Binder variants against the bacterial UPF0102 protein SAMN02745216_03194

Target sequence: MKSDHKARGSRGEELAALFLKKQGYKILETNYRCALGEIDIIARHKKVLAFVEVKTRTSTAFGHPKSAVTPKKQRKISMVALEYLKRNRKLGQAARFDVVSVLSDGEDPKIEIIQNAFELAYP

Starting binder sequence: SERERAVQAAFDALLRGEGFEYTESGVVVKFLLKDGILYLEMYEKDKNLEYVDALDPQEEPVKSDDELEFNLEVIMMDFAIVVKQWERAMAAQ

This is the structural model for those sequences.
């Protein structure tokens, strides 16, 4: 079941995962899916669960990564994160939402991590 | 709790083919189950805030009544977080 026509997001996710590892993250899941949606990367960083959205951009990007995750997307990611925590009995664990921006304009991709990109006020 | 009762009420209404709406602290959540797909809208009553969203018809079908109930519980957990965030924002004003 190999797909040779994988979208650019799949390559960006691979780059994001490698970059996260270099930054001290331990990758737990990639492309996590449930009935409520999906999360690109679930990782642990310094005993905090990071639910990571990867934003892959080409040369048309404008360059302020904070606007990359809409309120609708934030809510969907939050619901999937809660599903993960509830299903895995980790509801009391420290968690946050991170964004990895991958700008691929042909040569060398530029990768940026925005920690705590949006709030999950879950104890 | 009131949220637990709301989950049960939503579950019962959705199984009857009815919509369901719940409001707390000015935050609204709406549910509709159509052809096995759970549609969700969550927003503040002041529609100028960035939490306003339309029902998402792209969700996958719910596979069982147990899965429906689990999903409603998770959504209501997210709703509680949105309510707390909204309450904190209002108190800070």
């Amino acid at each position: 079941m190999k797909s040779d026509h994988k979208a650019r997001g799949s390559r960006g996710e691979e780059l994001a995962a490698l970059f996260l590892k270099k930054q001290g993250y331990k990758i737990l899941e990639t492309n996590y899916r449930c009935a409520l949606g999906e999360i690109d990367i679930i990782a642990r960083h310094k005993k905090v669960l990071a639910f990571v959205e990867v934003k892959t951009r080409t040369s048309t990007a404008f360059g302020h990564p904070k606007s990359a995750v809409t309120p609708k997307k934030q809510r969907k990611i939050s619901m999937v994160a809660l599903e993960y925590l509830k299903r895995n009995r980790k509801l009391g664990q420290a968690a946050r939402f991170d964004v990895v921006s991958v700008l691929s304009d042909g040569e060398d991709p530029k990768i940026e991590i925005i920690q705590n990109a949006f709030e999950l006020a879950y104890p | 709790s009131e949220r637990e009762r709301a989950v049960q009420a939503a579950f019962d209404a959705l199984l009857r083919g009815e919509g369901f709406e719940y409001t707390e602290s000015g935050v609204v959540v709406k549910f509709l189950l159509k052809d096995g797909i759970l549609y969700l809208e969550m927003y503040e009553k002041d529609k100028n805030l960035e939490y306003v969203d339309a029902l998402d018809p792209q969700e996958e079908p719910v596979k069982s009544d147990d899965e429906l109930e689990f999903n409603l519980e998770v959504i209501m957990m997210d709703f509680a977080i949105v309510v707390k965030q909204w309450e904190r924002a209002m108190a800070a004003q």

None of these binders was made or assayed; all structures and effects on binding are predictions.

1. The first mutant combined Glu50Tyr and Asp53Trp, both in strand 4 of the binder. The modelled interaction became much weaker than in the starting design, which remained the template. Glu50 had made no stable target contact, and Asp53 had only grazed the target's Lys72. With two aromatic rings replacing these acids, the binder could not be placed reliably on the target, a loss that the sparse original contacts did not explain.

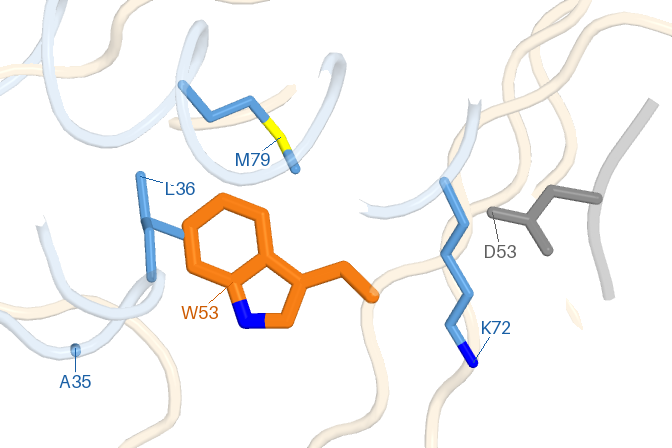
Asp53Trp overlaid on the template's pose near target Ala35, Leu36, Lys72 and Met79, with the old side chain gray, the new one orange and target residues blue. These views use one predicted model apiece and draw its polar contacts as dashes; the discussion ignores those that don't recur across predictions.

2. Glu60Ile in strand 5 and Val74Ile in helix 2 were together predicted to boost binding greatly. Glu60 had scarcely reached target Ala35, whereas Ile60 lay against both Ala35 and Leu36, a nonpolar loop patch that plausibly suited it better than an acid. Ile74 kept valine's contacts with target Leu36, Met79, Leu82 and Glu83 and added Lys86. Elsewhere, binder Leu55 met target Met79, and binder Gln58 packed against and hydrogen-bonded to target Lys76. This mutant became the template.

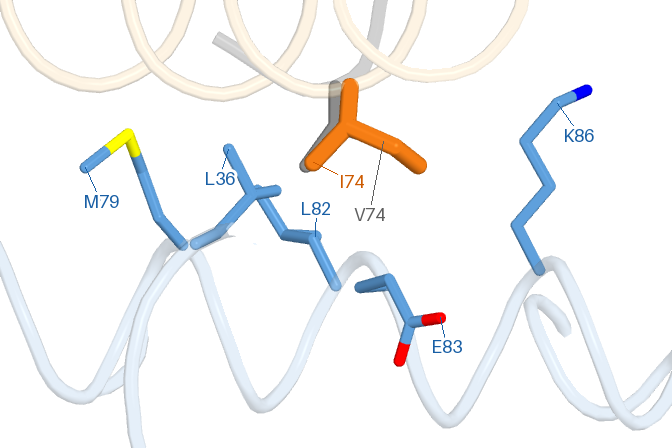
Val74Ile among target Leu36, Met79, Leu82, Glu83 and Lys86.

3. Pairing Glu44Arg in strand 3 with Ile75Leu in helix 2 was computed to be highly unfavorable. In the template, Glu44 formed a salt bridge with target Arg75, and Ile75 rested on target Leu36. The mutant had no dependable bound arrangement. An arginine facing Arg75 would probably turn attraction into repulsion, although leucine's different branching could also have contributed.

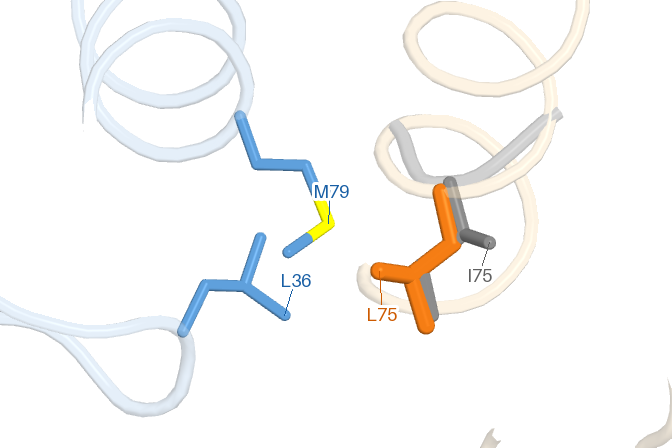
Ile75Leu superimposed on the template's pose, beside target Leu36 and Met79.

4. The adjacent loop substitutions Leu55Lys and Asp56Leu were expected to hurt binding severely. Leu55 had lain against target Arg75, Lys76 and Met79, while Asp56 had formed a salt bridge with target Lys72. No convincing complex emerged. The pair removed a negative charge and added a positive one beside a basic stretch of the target, making an electrostatic mismatch a likely cause.

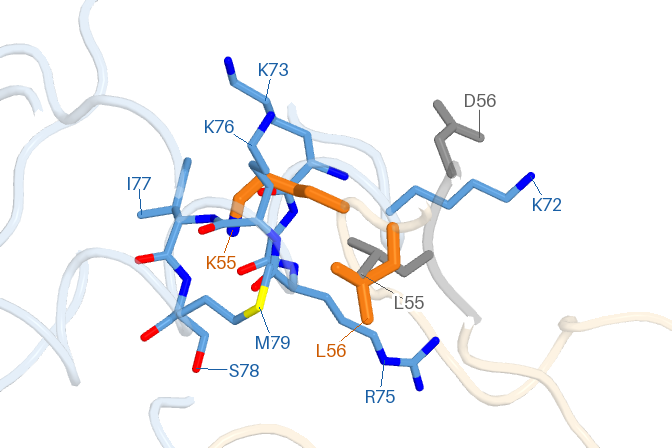
Leu55Lys and Asp56Leu overlaid on the template's pose, along the target segment from Lys72 to Met79.

5. With Leu32Ala in strand 2 and Leu49Gly in strand 4, the modelled interaction grew stronger. Neither position touched the target consistently before or after, so any effect was presumably indirect. Binder Asp78 exchanged a hydrogen bond to target Ser78 for one to the backbone of target Met79, binder Ile81 shifted from target Leu82 to Leu120, and binder Leu55 left target Met79. These rearrangements did not clearly explain the gain. Both substitutions joined the template.

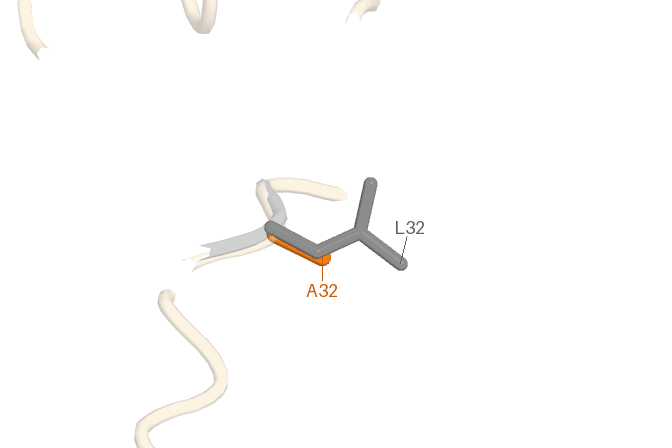
Leu32Ala in the binder, with no target residue near enough to be drawn.

6. Phe70Tyr and Ala80Asp, both in helix 2, were predicted to diminish binding sharply. Phe70 had leaned on target Glu83, Lys86 and Arg87, while Ala80 had no lasting target contact. The mutant's position on the target was uncertain. Tyrosine adds only a hydroxyl to the ring, whereas aspartate is charged and a poorer helix former than alanine, so a disturbed helix was one possible explanation.

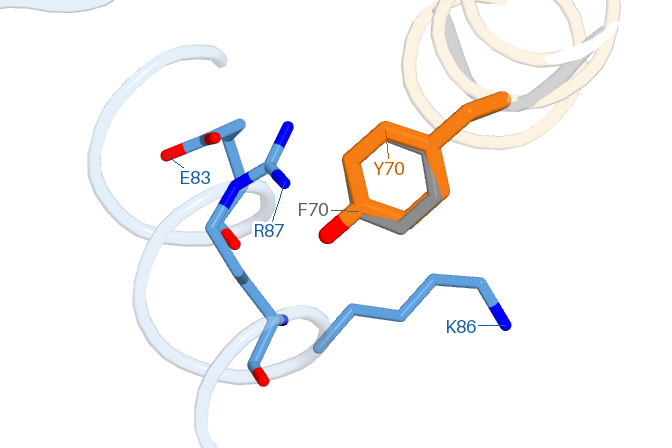
Phe70Tyr placed on the template's pose, with target Glu83, Lys86 and Arg87.

7. The next mutant carried Glu44Tyr and Met77Ser, and its modelled interaction was far weaker. It gave up the acid that had paired with target Arg75, along with the helix 2 methionine that had reached target Leu82, Leu91 and Tyr122. No reliable binding mode was found. Tyrosine cannot supply the same charge, and serine is short and polar for such a hydrophobic patch, so either loss could have been responsible.

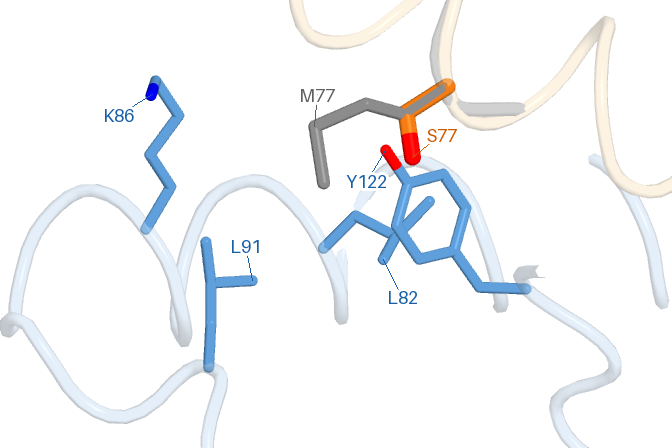
Met77Ser overlaid on the template's pose, near target Leu82, Lys86, Leu91 and Tyr122.

8. Asp56Asn together with the reversion Ile74Val was computed to be strongly unfavorable. Asp56 had been salt-bridged to target Lys72, and Ile74 had touched target Leu36, Met79, Leu82, Glu83 and Lys86. Although both changes were conservative in shape, the binder could no longer be positioned with confidence. The missing charge or the missing methyl group might have mattered; this mutant alone could not distinguish them.

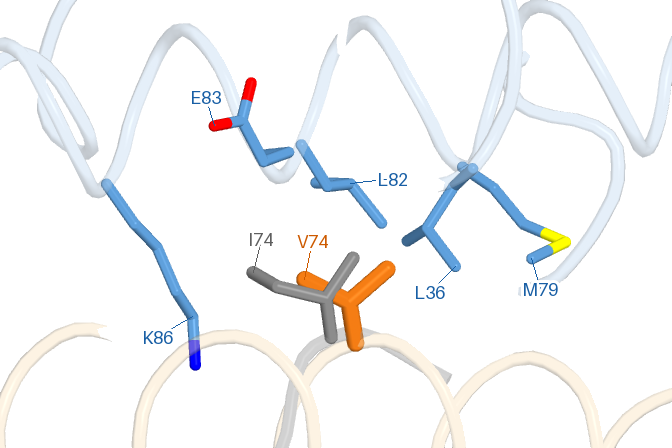
Ile74Val with target Leu36, Met79, Leu82, Glu83 and Lys86.

9. Introducing Ala54Asp in the loop and Met77Glu in helix 2 was expected to hurt considerably. Ala54 had hydrogen-bonded through its backbone to target Arg75, and Met77 had nestled against target Leu82, Leu91 and Tyr122. The mutant gave no trustworthy complex. As with serine in mutant 7, a polar residue at binder position 77 probably suited that patch poorly, though neither replacement was examined alone.

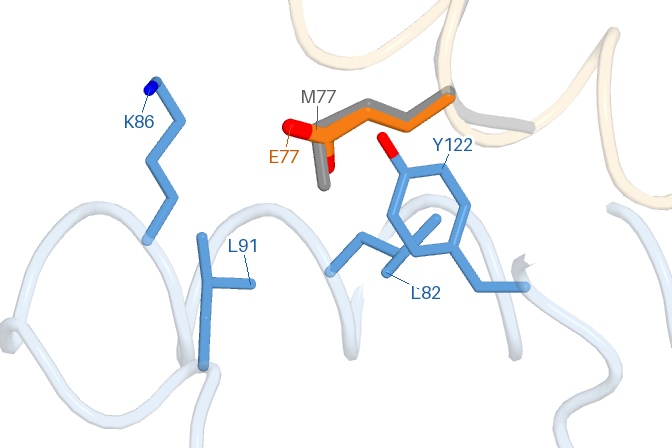
Met77Glu superimposed on the template's pose, near target Leu82, Lys86, Leu91 and Tyr122.

10. Leu40Phe in strand 3 and Gln85His in helix 2 made the modelled interaction much weaker. Phe40 touched target Met79 as leucine had, but His85 lost glutamine's hydrogen bond to target Arg75 and only brushed that residue and Ala121. Binder Leu55 also parted from target Lys76, and binder Asn71 from target Leu36. The lost hydrogen bond, a shift caused by the larger ring at position 40, or both may have loosened the fit.

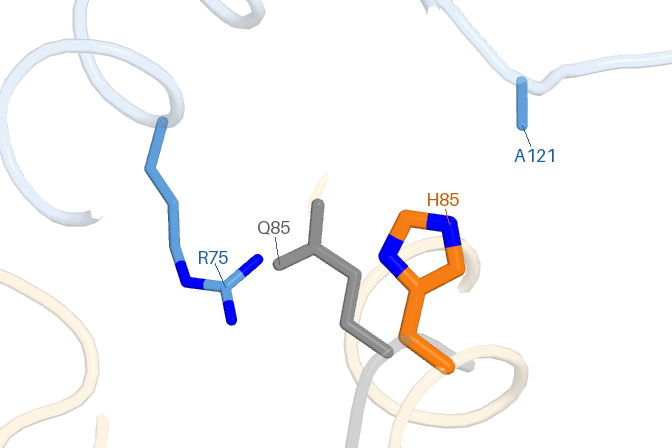
Gln85His beside target Arg75 and Ala121.

11. For Asp53Arg with Gln85Glu, the prediction was greatly diminished binding. Asp53 had sat just within reach of target Lys72, and Gln85 had hydrogen-bonded to target Arg75. The mutant had no well-defined placement. Repulsion between the new arginine and Lys72 was plausible. Glutamate could in principle pair with Arg75, so the old contacts gave no clear reason to blame it.

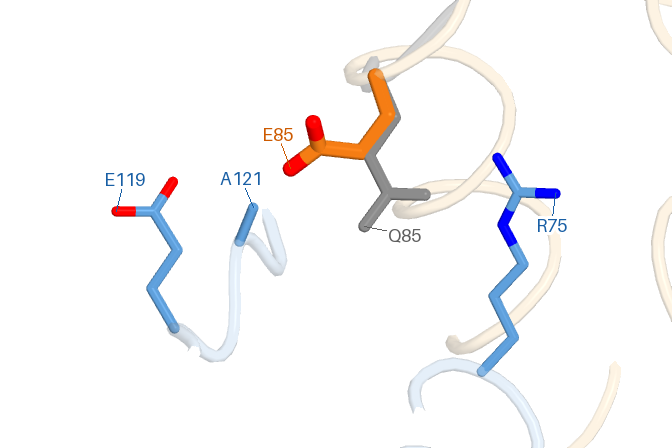
Gln85Glu overlaid on the template's pose, with target Arg75, Glu119 and Ala121.

12. Asp78Leu and Lys84Arg, both in helix 2, were computed to be favorable. Asp78 had touched target Met79 and hydrogen-bonded to its backbone; Leu78 gave up that bond and packed against target Arg75 and Met79. Arg84 remained peripheral, skimming target Pro123 as well as Ala121, and binder Gln58 gained contact with target Met79. Replacing a charge beside methionine with a nonpolar group seemed the likelier source of the gain, though it was not isolated. Both substitutions were carried into the template.

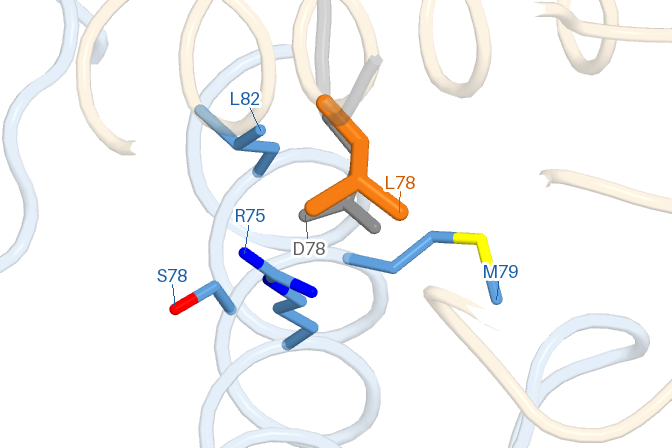
Asp78Leu among target Arg75, Ser78, Met79 and Leu82.

13. When Leu55Glu was combined with Arg84Tyr, the modelled interaction weakened. Leu55 had rested on target Arg75 and Lys76, but Glu55 instead formed a salt bridge with target Lys72, which binder Asp56 lost. Hydrogen bonds from binder Ala54 and Gln58 to target Arg75 and Lys76, respectively, also disappeared. Binder Leu40 gained packing on target Met79, and Gln58 bonded to the backbone of target Leu36, apparently without compensating for the rearranged loop contacts. Tyr84 only grazed target Ala121.

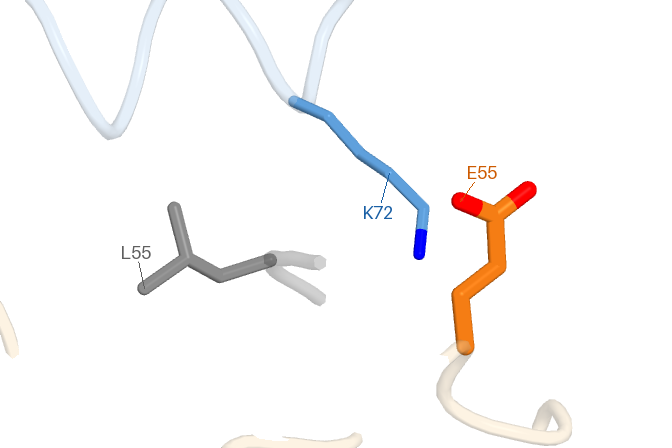
Leu55Glu near target Lys72, with the earlier binder laid onto the mutant's pose.

14. Phe70Tyr returned, this time with Met90Glu farther along helix 2, and predicted binding was essentially unchanged. Tyr70 still packed against target Glu83 and Lys86 and hydrogen-bonded to the side chain and backbone of Glu83, but no longer lay against target Arg87. Binder position 90 had no regular contact in either form. The template was kept. This tolerance of tyrosine pointed toward Ala80Asp as the problem in mutant 6, although the template had changed in between.

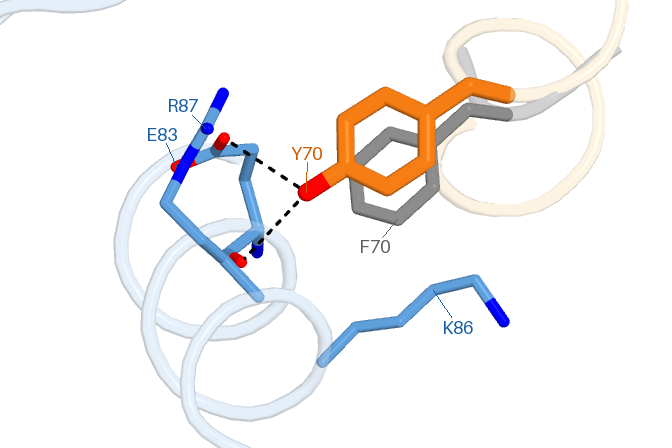
Phe70Tyr alongside target Glu83, Lys86 and Arg87.

15. Ile60Trp in strand 5 and Ile81Tyr in helix 2 were expected to hurt binding. Trp60 retained the contacts with target Ala35 and Leu36 and extended to Met79. Tyr81 stayed against target Leu120 and Ala121 but lost isoleucine's contact with Tyr122. One or both sites may have accommodated a compact aliphatic side chain better than a large ring, despite tryptophan's longer reach.

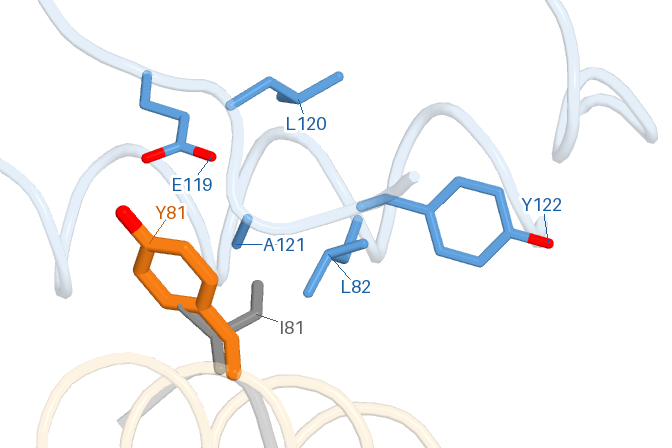
Ile81Tyr with target Leu82, Glu119, Leu120, Ala121 and Tyr122.

16. Ile74Val with Arg84Met was computed to be roughly neutral, and the template stayed as it was. Val74 lost the contact with target Lys86 while keeping Leu36, Met79, Leu82 and Glu83. Met84 settled against target Ala121, which arginine had hardly touched. A small loss and a small gain may have cancelled, or neither change may have mattered much.

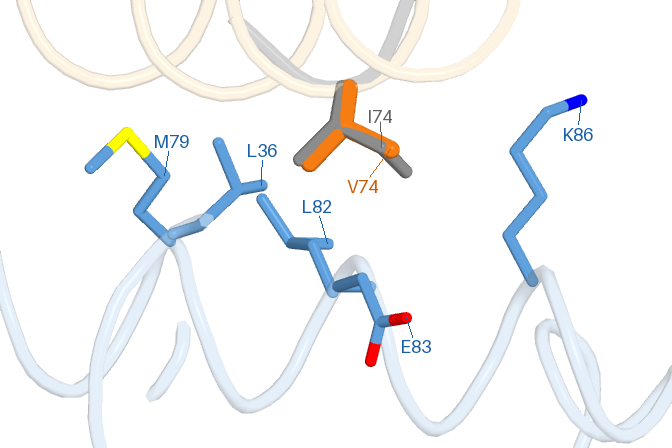
Ile74Val facing target Leu36, Met79, Leu82, Glu83 and Lys86.

17. Asp53Glu and Ile74Val left the modelled interaction about as strong as before, and neither was adopted. The longer Glu53 formed a salt bridge with target Lys72, which aspartate had only approached, while Val74 again lacked the contact with target Lys86. Valine's tolerance here and in mutant 16 suggested that Asp56Asn drove the loss in mutant 8 and Glu60Ile much of the gain in mutant 2. Differing templates and accompanying substitutions kept both inferences tentative.

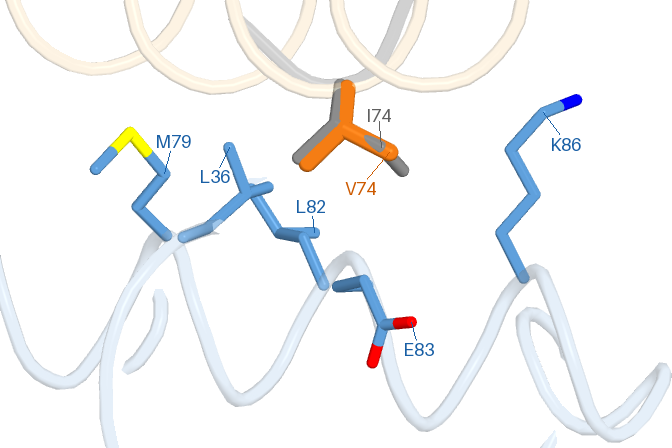
Ile74Val and the neighboring target residues Leu36, Met79, Leu82, Glu83 and Lys86.

The best design overall was mutant 12, which carried Leu32Ala, Leu49Gly, Glu60Ile, Val74Ile, Asp78Leu and Lys84Arg. It was predicted to bind much more strongly than the starting design, and its interface was modelled with confidence.

Final binder sequence: SERERAVQAAFDALLRGEGFEYTESGVVVKFALKDGILYLEMYEKDKNGEYVDALDPQEIPVKSDDELEFNLEIIMMLFAIVVRQWERAMAAQ

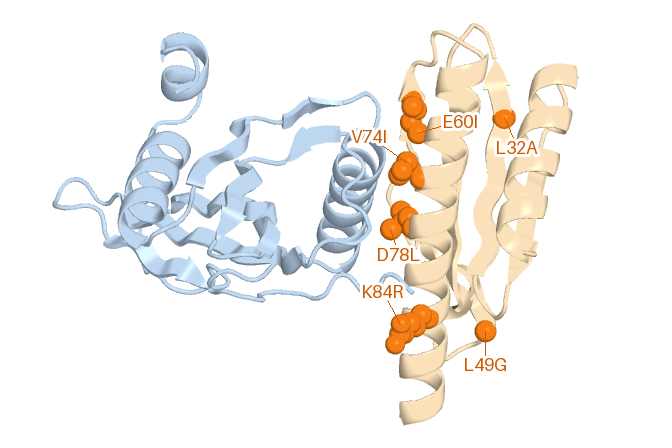
The whole final complex, with the target pale blue, the binder pale orange and side chains that differ from the start shown as orange spheres.

The predictions favored a nonpolar face on binder helix 2: isoleucine or valine at position 74 against target Leu36, Met79 and Leu82; methionine at 77 against target Leu82, Leu91 and Tyr122; leucine at 78 against target Arg75 and Met79; and isoleucine at 81 against target Leu120 to Tyr122. Binder Ile60 extended this surface to target Ala35 and Leu36. Phenylalanine or tyrosine suited binder position 70, beside target Glu83 and Lys86, while binder position 84 appeared more permissive.

Around that face, the favored design gave the target's basic residues acidic or hydrogen-bonding partners. Binder Glu44, Asp56 and Glu73 paired with target Arg75, Lys72 and Lys86, respectively. Binder Gln85 and the Ala54 backbone bonded to target Arg75, binder Gln58 bonded to target Lys76, and binder Leu55 lay across both. Because substitutions came in pairs, individual penalties were inferred, but the predictions argued against positive charges at binder positions 44, 53 and 55, an acid at 55 or 80, removing the acid at 56, polar residues at 77, replacing Gln85, and bulky rings at 40, 60 and 81.